The one acidic side chain on the helical face of this site, a glutamate, lies a single turn from a lysine and directly beside a phenylalanine. Charge and greasy surface therefore sit close together, and a neighbouring strand, polar at one end and hydrophobic further along, completes the site.

The target, a DUF296 domain-containing protein from Bacteroidota, had this sequence: MLSTVGEVKNYVIIFAKGDEAVSGMTEFAQKYNVKSGHYQAIGDALHIELGWFDYKRKEFLVIDVDSSEVTSFTGDLVWYKNKPVAHTHMTTSLRDGSVKGGHLLQLIVGPTLEVFVTVEPTPLYKKLDEEFNAGLIDPDLKK

The binder was a 72-residue miniprotein, and its starting sequence was: MKIIGEDGIITEIDLQNGNTLRVRTSKFDDDDDDDEDAVTEDVFLEDYPGDSYAELIQIAFDRVDEARAARQ

Modelled complex:
């Protein structure tokens, strides 16, 4: 019988108007040495850049969304090339109730984005997957 | 942005007037009257030409950590 060693830690991050969420999550992970975390959020955005990964071109197609309601925001924090990476997928709703979603590239907050973070004791790391030209979590990596 | 941890420590990071990055730590009791426990550090952007906003945030974190250590 095996058990996990270490403790789970919880944080709440409240972003204010004008803050950028991707860099904010990254700097949080750097400061608190978060090597394995996950989070969810709701809130509001003044501007969002979303990506859809085009496997044939191996690049993101970018979708810009102006003022909207962040209805889902889920991601993880792991390390890749000695730096934390915040990997978020989200949905956001527009004035008419339509929804756009994708891989989060940038989110300018306004008036608030409320993120609840769980930090796991076991570190996770990414490795470049050459087929997709993307950093993917590899649970067997130690660094 | 404002980071709230389980230990009741709140860390706030704000850009003041476009030229000063202010980082403040305090305890999660929402009382402004508890100034003795708060640590505030200002990082003036002009002192760090060429650093990105992310690098300035890290400098501000380091400043607050140093100031808190000096109070012990």
């Amino acid at each position: 019988m095996l058990s996990t060693v270490g403790e789970v830690k919880n944080y709440v991050i409240i972003f204010a108007k004008g803050d950028e969420a991707v860099s904010g999550m990254t700097e949080f992970a750097q400061k608190y040495n978060v090597k394995s975390g996950h989070y969810q959020a709701i809130g509001d955005a003044l501007h969002i850049e979303l990506g859809w990964f085009d496997y044939k071109r191996k690049e993101f197609l970018v979708i810009d969304v102006d003022s909207s309601e962040v209805t889902s925001f889920t991601g993880d924090l792991v390390w890749y090339k000695n730096k934390p990476v915040a990997h978020t997928h989200m949905t956001t709703s527009l004035r008419d109730g339509s929804v756009k979603g994708g891989h989060l590239l940038q989110l300018i907050v306004g008036p608030t984005l409320e993120v609840f973070v769980t930090v796991e004791p076991t570190p996770l790391y990414k490795k470049l997957d050459e087929e997709f030209n993307a950093g993917l979590i590899d649970p067997d990596l130690k660094k | 942005m404002k980071i709230i941890g389980e230990d009741g420590i709140i860390t706030e990071i704000d850009l003041q007037n476009g030229n000063t990055l202010r980082v403040r730590t305090s305890k999660f009791d929402d009382d402004d009257d508890d100034d003795e426990d708060a640590v505030t550090e200002d990082v003036f952007l002009e002192d760090y030409p060429g650093d990105s906003y992310a690098e300035l945030i890290q400098i501000a974190f380091d400043r607050v950590d140093e100031a808190r250590a000096a109070r012990q």

In the target, the glutamate is Glu27, its neighbours are Phe28 and Lys31, and the strand runs from Lys9 to Phe15. Every structure and every outcome below was computed from modelled interfaces, not measured. Each candidate was compared with the parent, the best design up to that point. For the starting design, the model settled on no reliable placement against the target, so the contacts of its residues were unknown.

The first candidate carried Ile3→Ala, in the binder's first strand, and Phe61→Leu, in its helix. Neither original residue had a dependable contact to lose. Together the replacements likely made the binder looser than the parent, which was retained. The variant had no reliable placement either, so contacts could not explain the result, although both changes removed hydrophobic bulk.

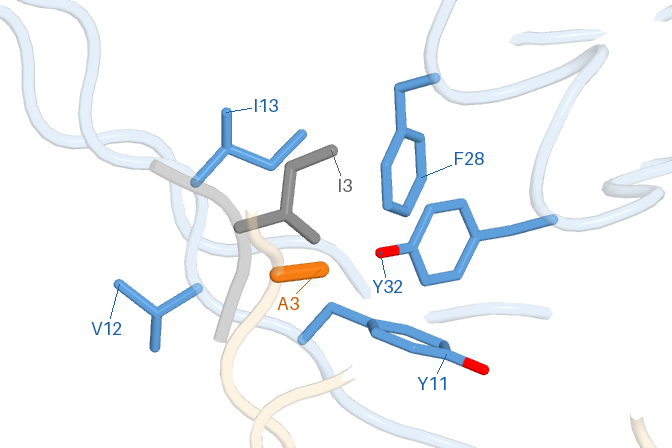
Close-up of Ile3→Ala, with the old side chain in gray, the new one in orange and target residues Tyr11, Val12, Ile13, Phe28 and Tyr32 in blue. These views use one predicted model apiece and draw its polar contacts as dashes; some don't hold up in repeat predictions, and the text doesn't count them.

The second candidate combined Glu6→Ala, in a loop after the first strand, with Phe61→Lys in the helix. The contacts of both residues were again undefined in the parent. For this variant, affinity was predicted to decrease relative to the parent, and the starting design stayed in place. With no trustworthy pose, the cause remained open; the pair had removed one acid and exchanged an aromatic ring for a charge.

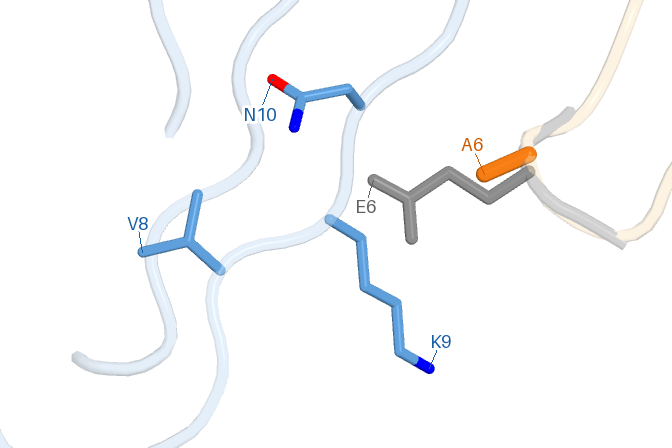
Close-up of Glu6→Ala, with target residues Val8, Lys9 and Asn10.

Lys2→Glu reversed a charge in the first strand, at a residue whose surroundings were equally unresolved. The expected consequence was preserved binding, about level with the parent, and the replacement was not carried forward. Since neither version was placed with confidence, this near-tie said little about position 2 in a formed interface.

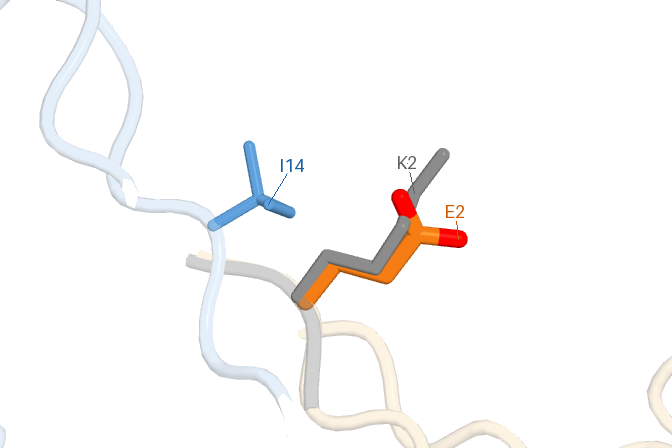
Close-up of Lys2→Glu, with target residue Ile14.

Two adjacent helix residues were then exchanged, Tyr53→Arg and Ala54→Tyr, neither with a known contact beforehand. Benchmarked against the parent, the double variant was predicted to rank higher for binding, and it became the new parent. The model now gave a defined interface. Arg53 formed a salt bridge with target Glu27, while Tyr54 lay against Thr26, Glu27 and Gln30 and hydrogen-bonded to Gln30. Opposite charges plausibly helped at Glu27, but the two replacements were not separated.

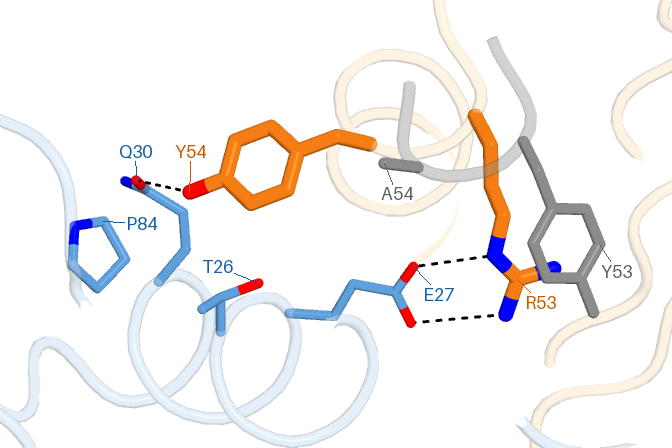
Close-up of Ala54→Tyr and Tyr53→Arg, with target residues Thr26, Glu27, Gln30 and Pro84.

The next candidate paired Glu6→Asp with Ile57→Val. In the parent, the Glu6 side chain rested on target Lys9 and Asn10 and hydrogen-bonded to both the backbone and the side chain of Asn10; Ile57, in the helix, touched Glu27. The pair likely made a tighter binder than the parent and was carried forward. Asp6 kept the side-chain bond to the Asn10 backbone and added a backbone-to-backbone bond with the same residue, while Val57 still met Glu27. The shorter acid may have suited the strand pairing better, though either replacement could have contributed.

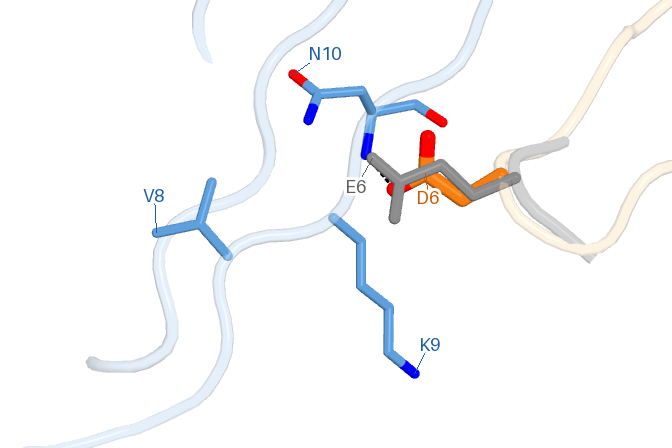
Close-up of Glu6→Asp, with target residues Val8, Lys9 and Asn10.

Four replacements came together in the following candidate: Met1→Lys, Tyr54→Trp, Val57→Met and Phe61→Ile. Met1 had lain against target Ile13, Phe15 and Gly24, with its backbone bonded to Asp19. Tyr54 had covered Thr26, Glu27 and Gln30 and hydrogen-bonded to Gln30, Val57 had touched Glu27, and Phe61 had rested on Lys31. Predicted affinity decreased greatly relative to the parent, which was kept. The model no longer found a dependable placement. A charge among the hydrophobic neighbours of Met1 was one plausible cost, but the four effects could not be told apart.

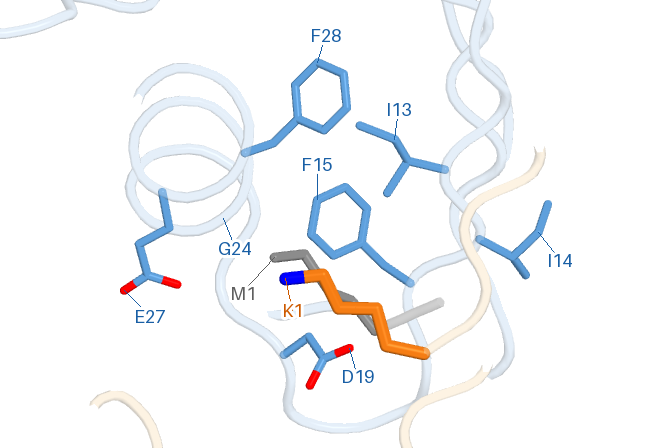
Close-up of Met1→Lys, with target residues Ile13, Ile14, Phe15, Asp19, Gly24, Glu27 and Phe28.

Phe61→Leu was also examined alone in the defined interface, where the ring of Phe61 lay against target Lys31. The predicted consequence was strongly weakened binding, and the parent was unchanged. The confident pose disappeared. Leucine is hydrophobic but smaller and not aromatic, so the loss probably reflected the missing ring over the lysine.

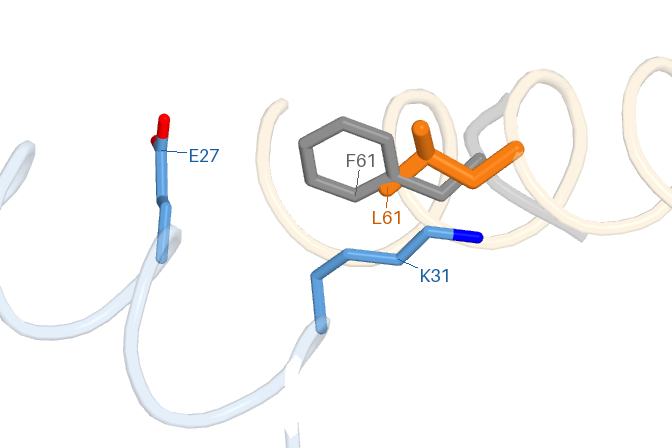
Close-up of Phe61→Leu, with target residues Glu27 and Lys31.

Ile3→Phe enlarged a first-strand side chain that had nestled against target Ile13, Phe28 and Tyr32. Benchmarked against the parent, the variant was predicted to rank far lower for binding, and it was set aside. Phe3 reached those three residues and also Glu27 and Lys31, yet the surroundings changed: the Asp6 backbone bond with Asn10 vanished, as did a hydrogen bond from binder Thr11 to target Tyr32, and Tyr54 moved from Glu27 towards Lys83. The ring was probably too large for the space, so extra contact came at the expense of the rest.

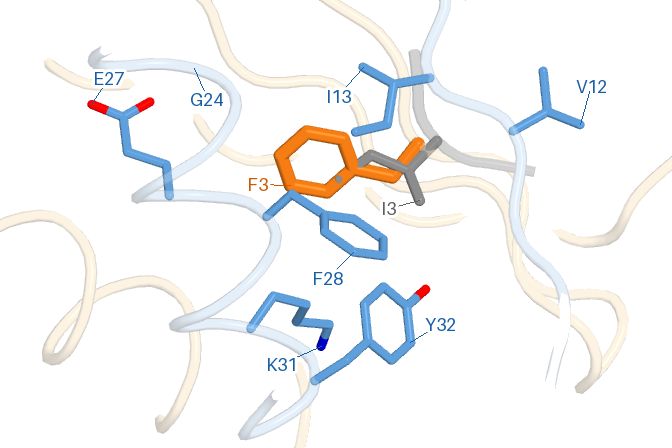
Close-up of Ile3→Phe, with target residues Val12, Ile13, Gly24, Glu27, Phe28, Lys31 and Tyr32.

At the same position, Ile3→Arg put a long, charged side chain in place of the isoleucine that met Ile13, Phe28 and Tyr32. It likely made a much looser binder than the parent, which again remained. No reliable pose survived, consistent with the cost of burying a charge among largely hydrophobic target side chains.

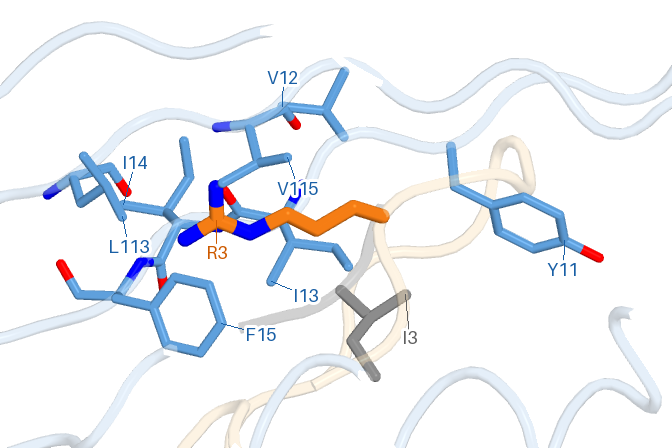
Close-up of Ile3→Arg, laid onto the earlier design's pose, with target residues Tyr11, Val12, Ile13, Ile14, Phe15, Leu113 and Val115.

Tyr54→Ser replaced the helix tyrosine that had covered Thr26, Glu27 and Gln30 and hydrogen-bonded to Gln30. For this variant, affinity was predicted to increase relative to the parent, and serine was carried forward. Ser54 touched Glu27 alone and hydrogen-bonded to it. A small polar side chain beside the acid was apparently worth more than the broader coverage of the tyrosine.

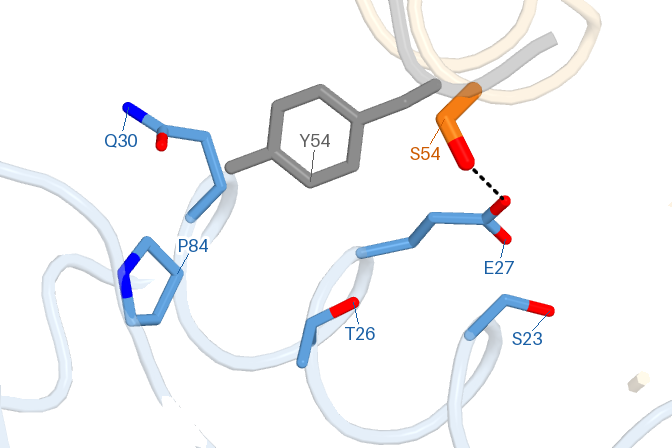
Close-up of Tyr54→Ser, with target residues Ser23, Thr26, Glu27, Gln30 and Pro84.

Leu56→Val trimmed a helix residue with no lasting contact to the target. The predicted consequence was strengthened binding, and the variant became the parent. Val56 made no lasting contact either, and the salt bridge between Arg53 and Glu27 was lost, so the contacts did not explain the gain.

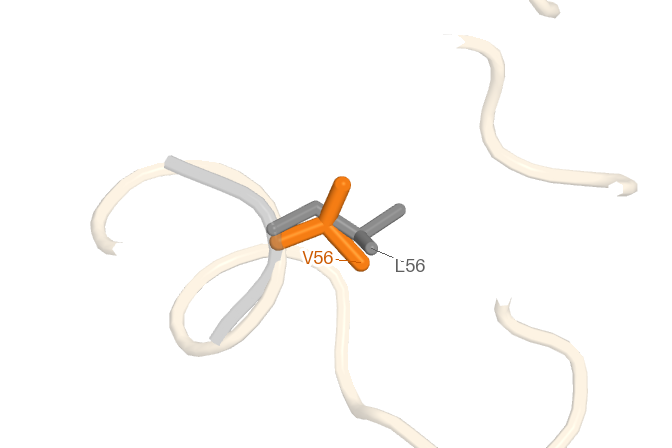
Close-up of Leu56→Val, with no target residue near enough to be drawn.

Another candidate joined Gly5→Ala, in the first strand, to Thr25→Ser, Glu46→Ser and Asp51→Leu. Gly5 had only grazed target Asn10 and Tyr11; the other three had no steady contact. Benchmarked against the parent, the combination was predicted to rank higher for binding and was adopted. Ala5 now lay against Tyr11 and Tyr32, and Phe61 reached Glu27 as well as Lys31. The added methyl group may have filled space between the tyrosines, but the three distant replacements could also have mattered.

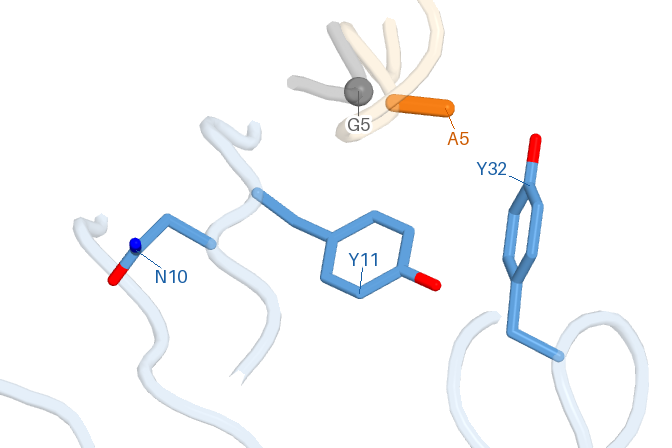
Close-up of Gly5→Ala, with target residues Asn10, Tyr11 and Tyr32.

Ala5→Ile was tried with Gln58→Tyr. Ala5 had touched Tyr11 and Tyr32, while the Gln58 side chain had hydrogen-bonded to the Glu27 backbone and rested on Gln30. The pair likely made a much looser binder than the parent and was not kept. The dependable pose was lost; added bulk at either position may have been responsible.

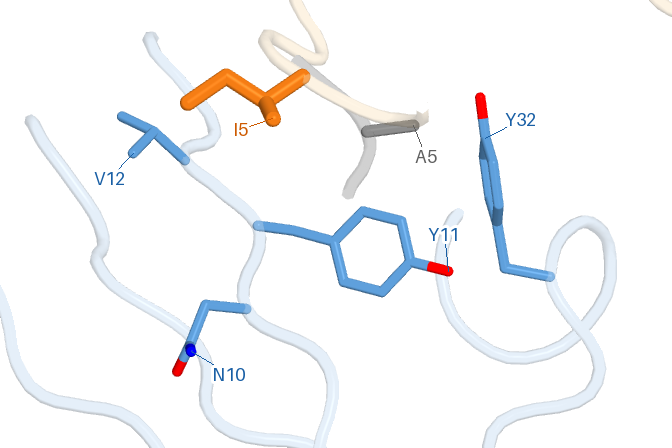
Close-up of Ala5→Ile, with target residues Asn10, Tyr11, Val12 and Tyr32.

Ser52→Thr, in a loop, and Glu66→Ala, in the helix, altered residues without steady target contacts. Predicted affinity matched that of the parent, which stayed unchanged. No contact appeared at either position, in keeping with the near-tie.

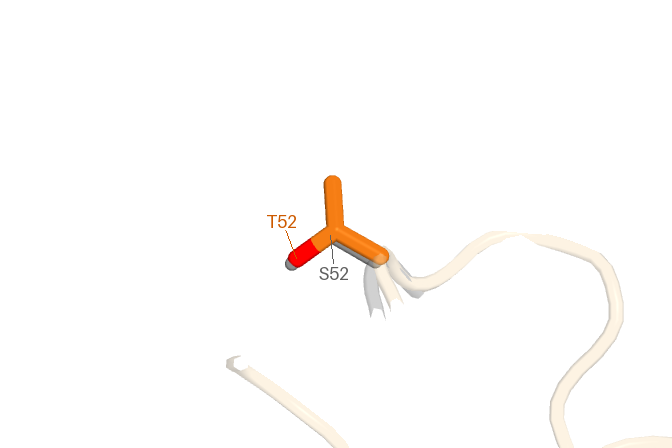
Close-up of Ser52→Thr, with no target residue near enough to be drawn.

Glu66→Ala was then considered alone, again at a residue lacking a steady contact. The expected consequence was preserved binding, and the parent was retained. Ala66 also stayed clear of the target, so removing this negative charge seemed to matter little.

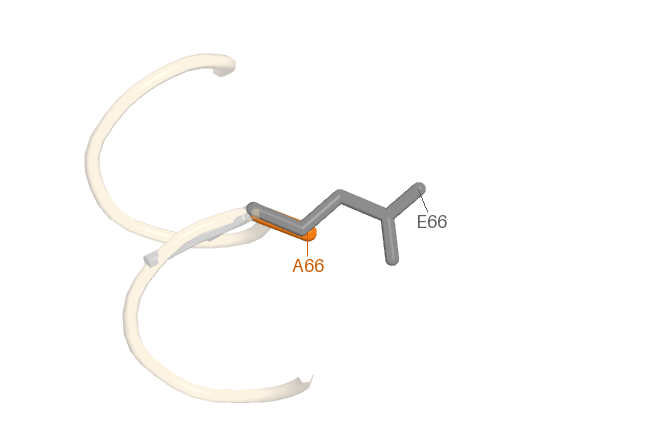
Close-up of Glu66→Ala, with no target residue near enough to be drawn.

A further candidate carried Ile4→Val, Asp6→Glu, Gln58→Glu and Phe61→Met. Ile4 had paired with Val12 through the backbone and covered it with its side chain; Asp6 had bonded to Asn10 and touched Lys9; Gln58 had held the Glu27 backbone and met Gln30; Phe61 had rested on Glu27 and Lys31. Benchmarked against the parent, the variant was predicted to rank far lower for binding, and it was dropped. Val4 kept only the backbone pairing, Glu6 lost its own, Glu58 merely brushed Gln30, and Met61 kept Lys31 but not Glu27. Several small losses may have added up, with no single culprit identifiable.

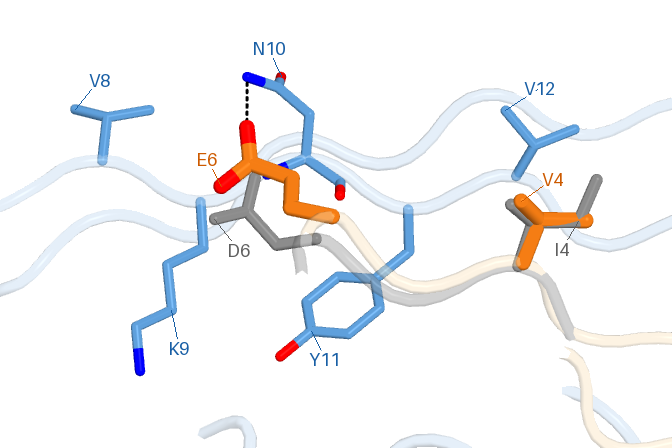
Close-up of Asp6→Glu and Ile4→Val, with target residues Val8, Lys9, Asn10, Tyr11 and Val12.

Ala5→Phe came with Gln58→Leu, at the alanine beside Tyr11 and Tyr32 and the glutamine bonded to the Glu27 backbone. Together they likely made a much looser binder than the parent, which was kept. Phe5 engaged Val12 instead of the tyrosines, Asp6 lost its backbone bond to Asn10, and Leu58 touched Glu27 and Gln30 without a hydrogen bond. Excess bulk in the strand was a plausible cause, but the loss of the glutamine was not separated from it.

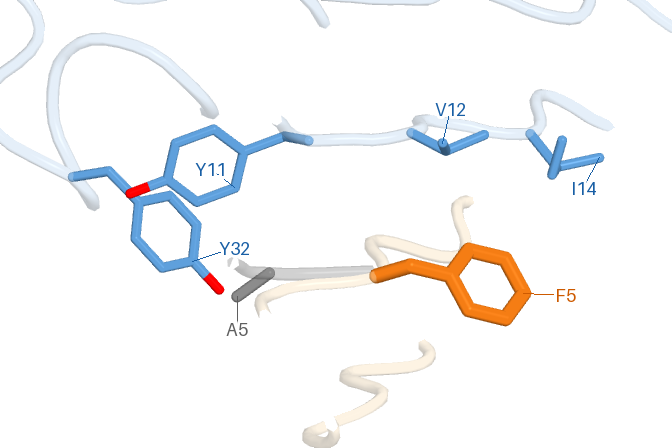
Close-up of Ala5→Phe, with target residues Tyr11, Val12, Ile14 and Tyr32.

Arg68→Tyr exchanged a charged residue near the end of the helix, which had no steady target contact, for an aromatic one. Predicted affinity matched that of the parent, and the replacement was not adopted. Tyr68 made no steady contact either, which fits the absence of a clear effect.

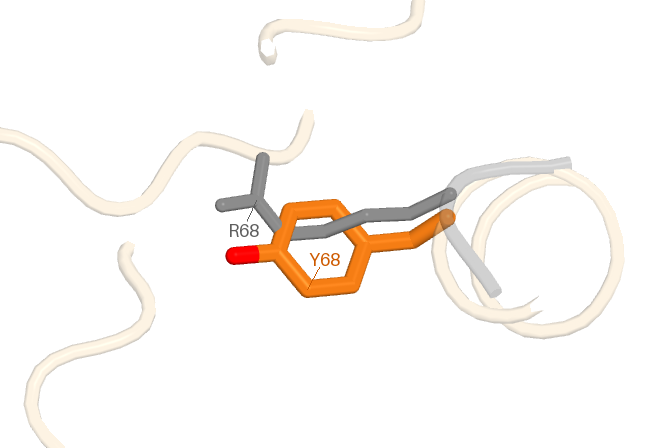
Close-up of Arg68→Tyr, with no target residue near enough to be drawn.

The best design was therefore the parent that had gained Ala5, Ser25, Ser46 and Leu51, predicted to bind far better than the starting design. Its sequence was: MKIIADDGIITEIDLQNGNTLRVRSSKFDDDDDDDEDAVTEDVFLSDYPGLSRSEVVQIAFDRVDEARAARQ

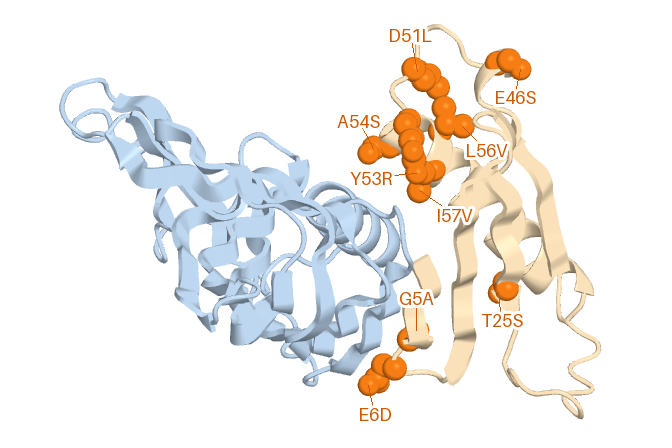
The whole final complex, with the target in pale blue, the binder in pale orange and the side chains that differ from the start as orange spheres.

Overall, the predictions favored a binder that pairs one strand with the target's Lys9–Phe15 strand and lays a helix over Glu27 and Lys31. In the binder's strand, Lys2, Ile4 and Asp6 supplied backbone pairing to Ile14, Val12 and Asn10. Position 3 called for a mid-sized hydrophobic side chain against Ile13, Phe28 and Tyr32: phenylalanine and arginine each failed there alone. Position 5 appeared to want something small, and position 6 a short acid, though the evidence at both came from combined replacements. Met1 suited its hydrophobic surroundings, but was never tested alone.

On the helix, position 61 favored phenylalanine over Lys31, since leucine alone was predicted to be far worse. Position 54 favored a small polar residue beside Glu27 over tyrosine. Gln58 was probably best retained for its bond to the Glu27 backbone, although each replacement there had company. Arg53 arrived with the first defined pose, yet its salt bridge later disappeared without a predicted penalty. Positions 52, 66 and 68 tolerated the changes tried, whereas position 56 showed that a residue without contacts can still shift the prediction. The features to avoid were bulk or charge at position 3, loss of the ring at position 61 and, more tentatively, large side chains at position 5.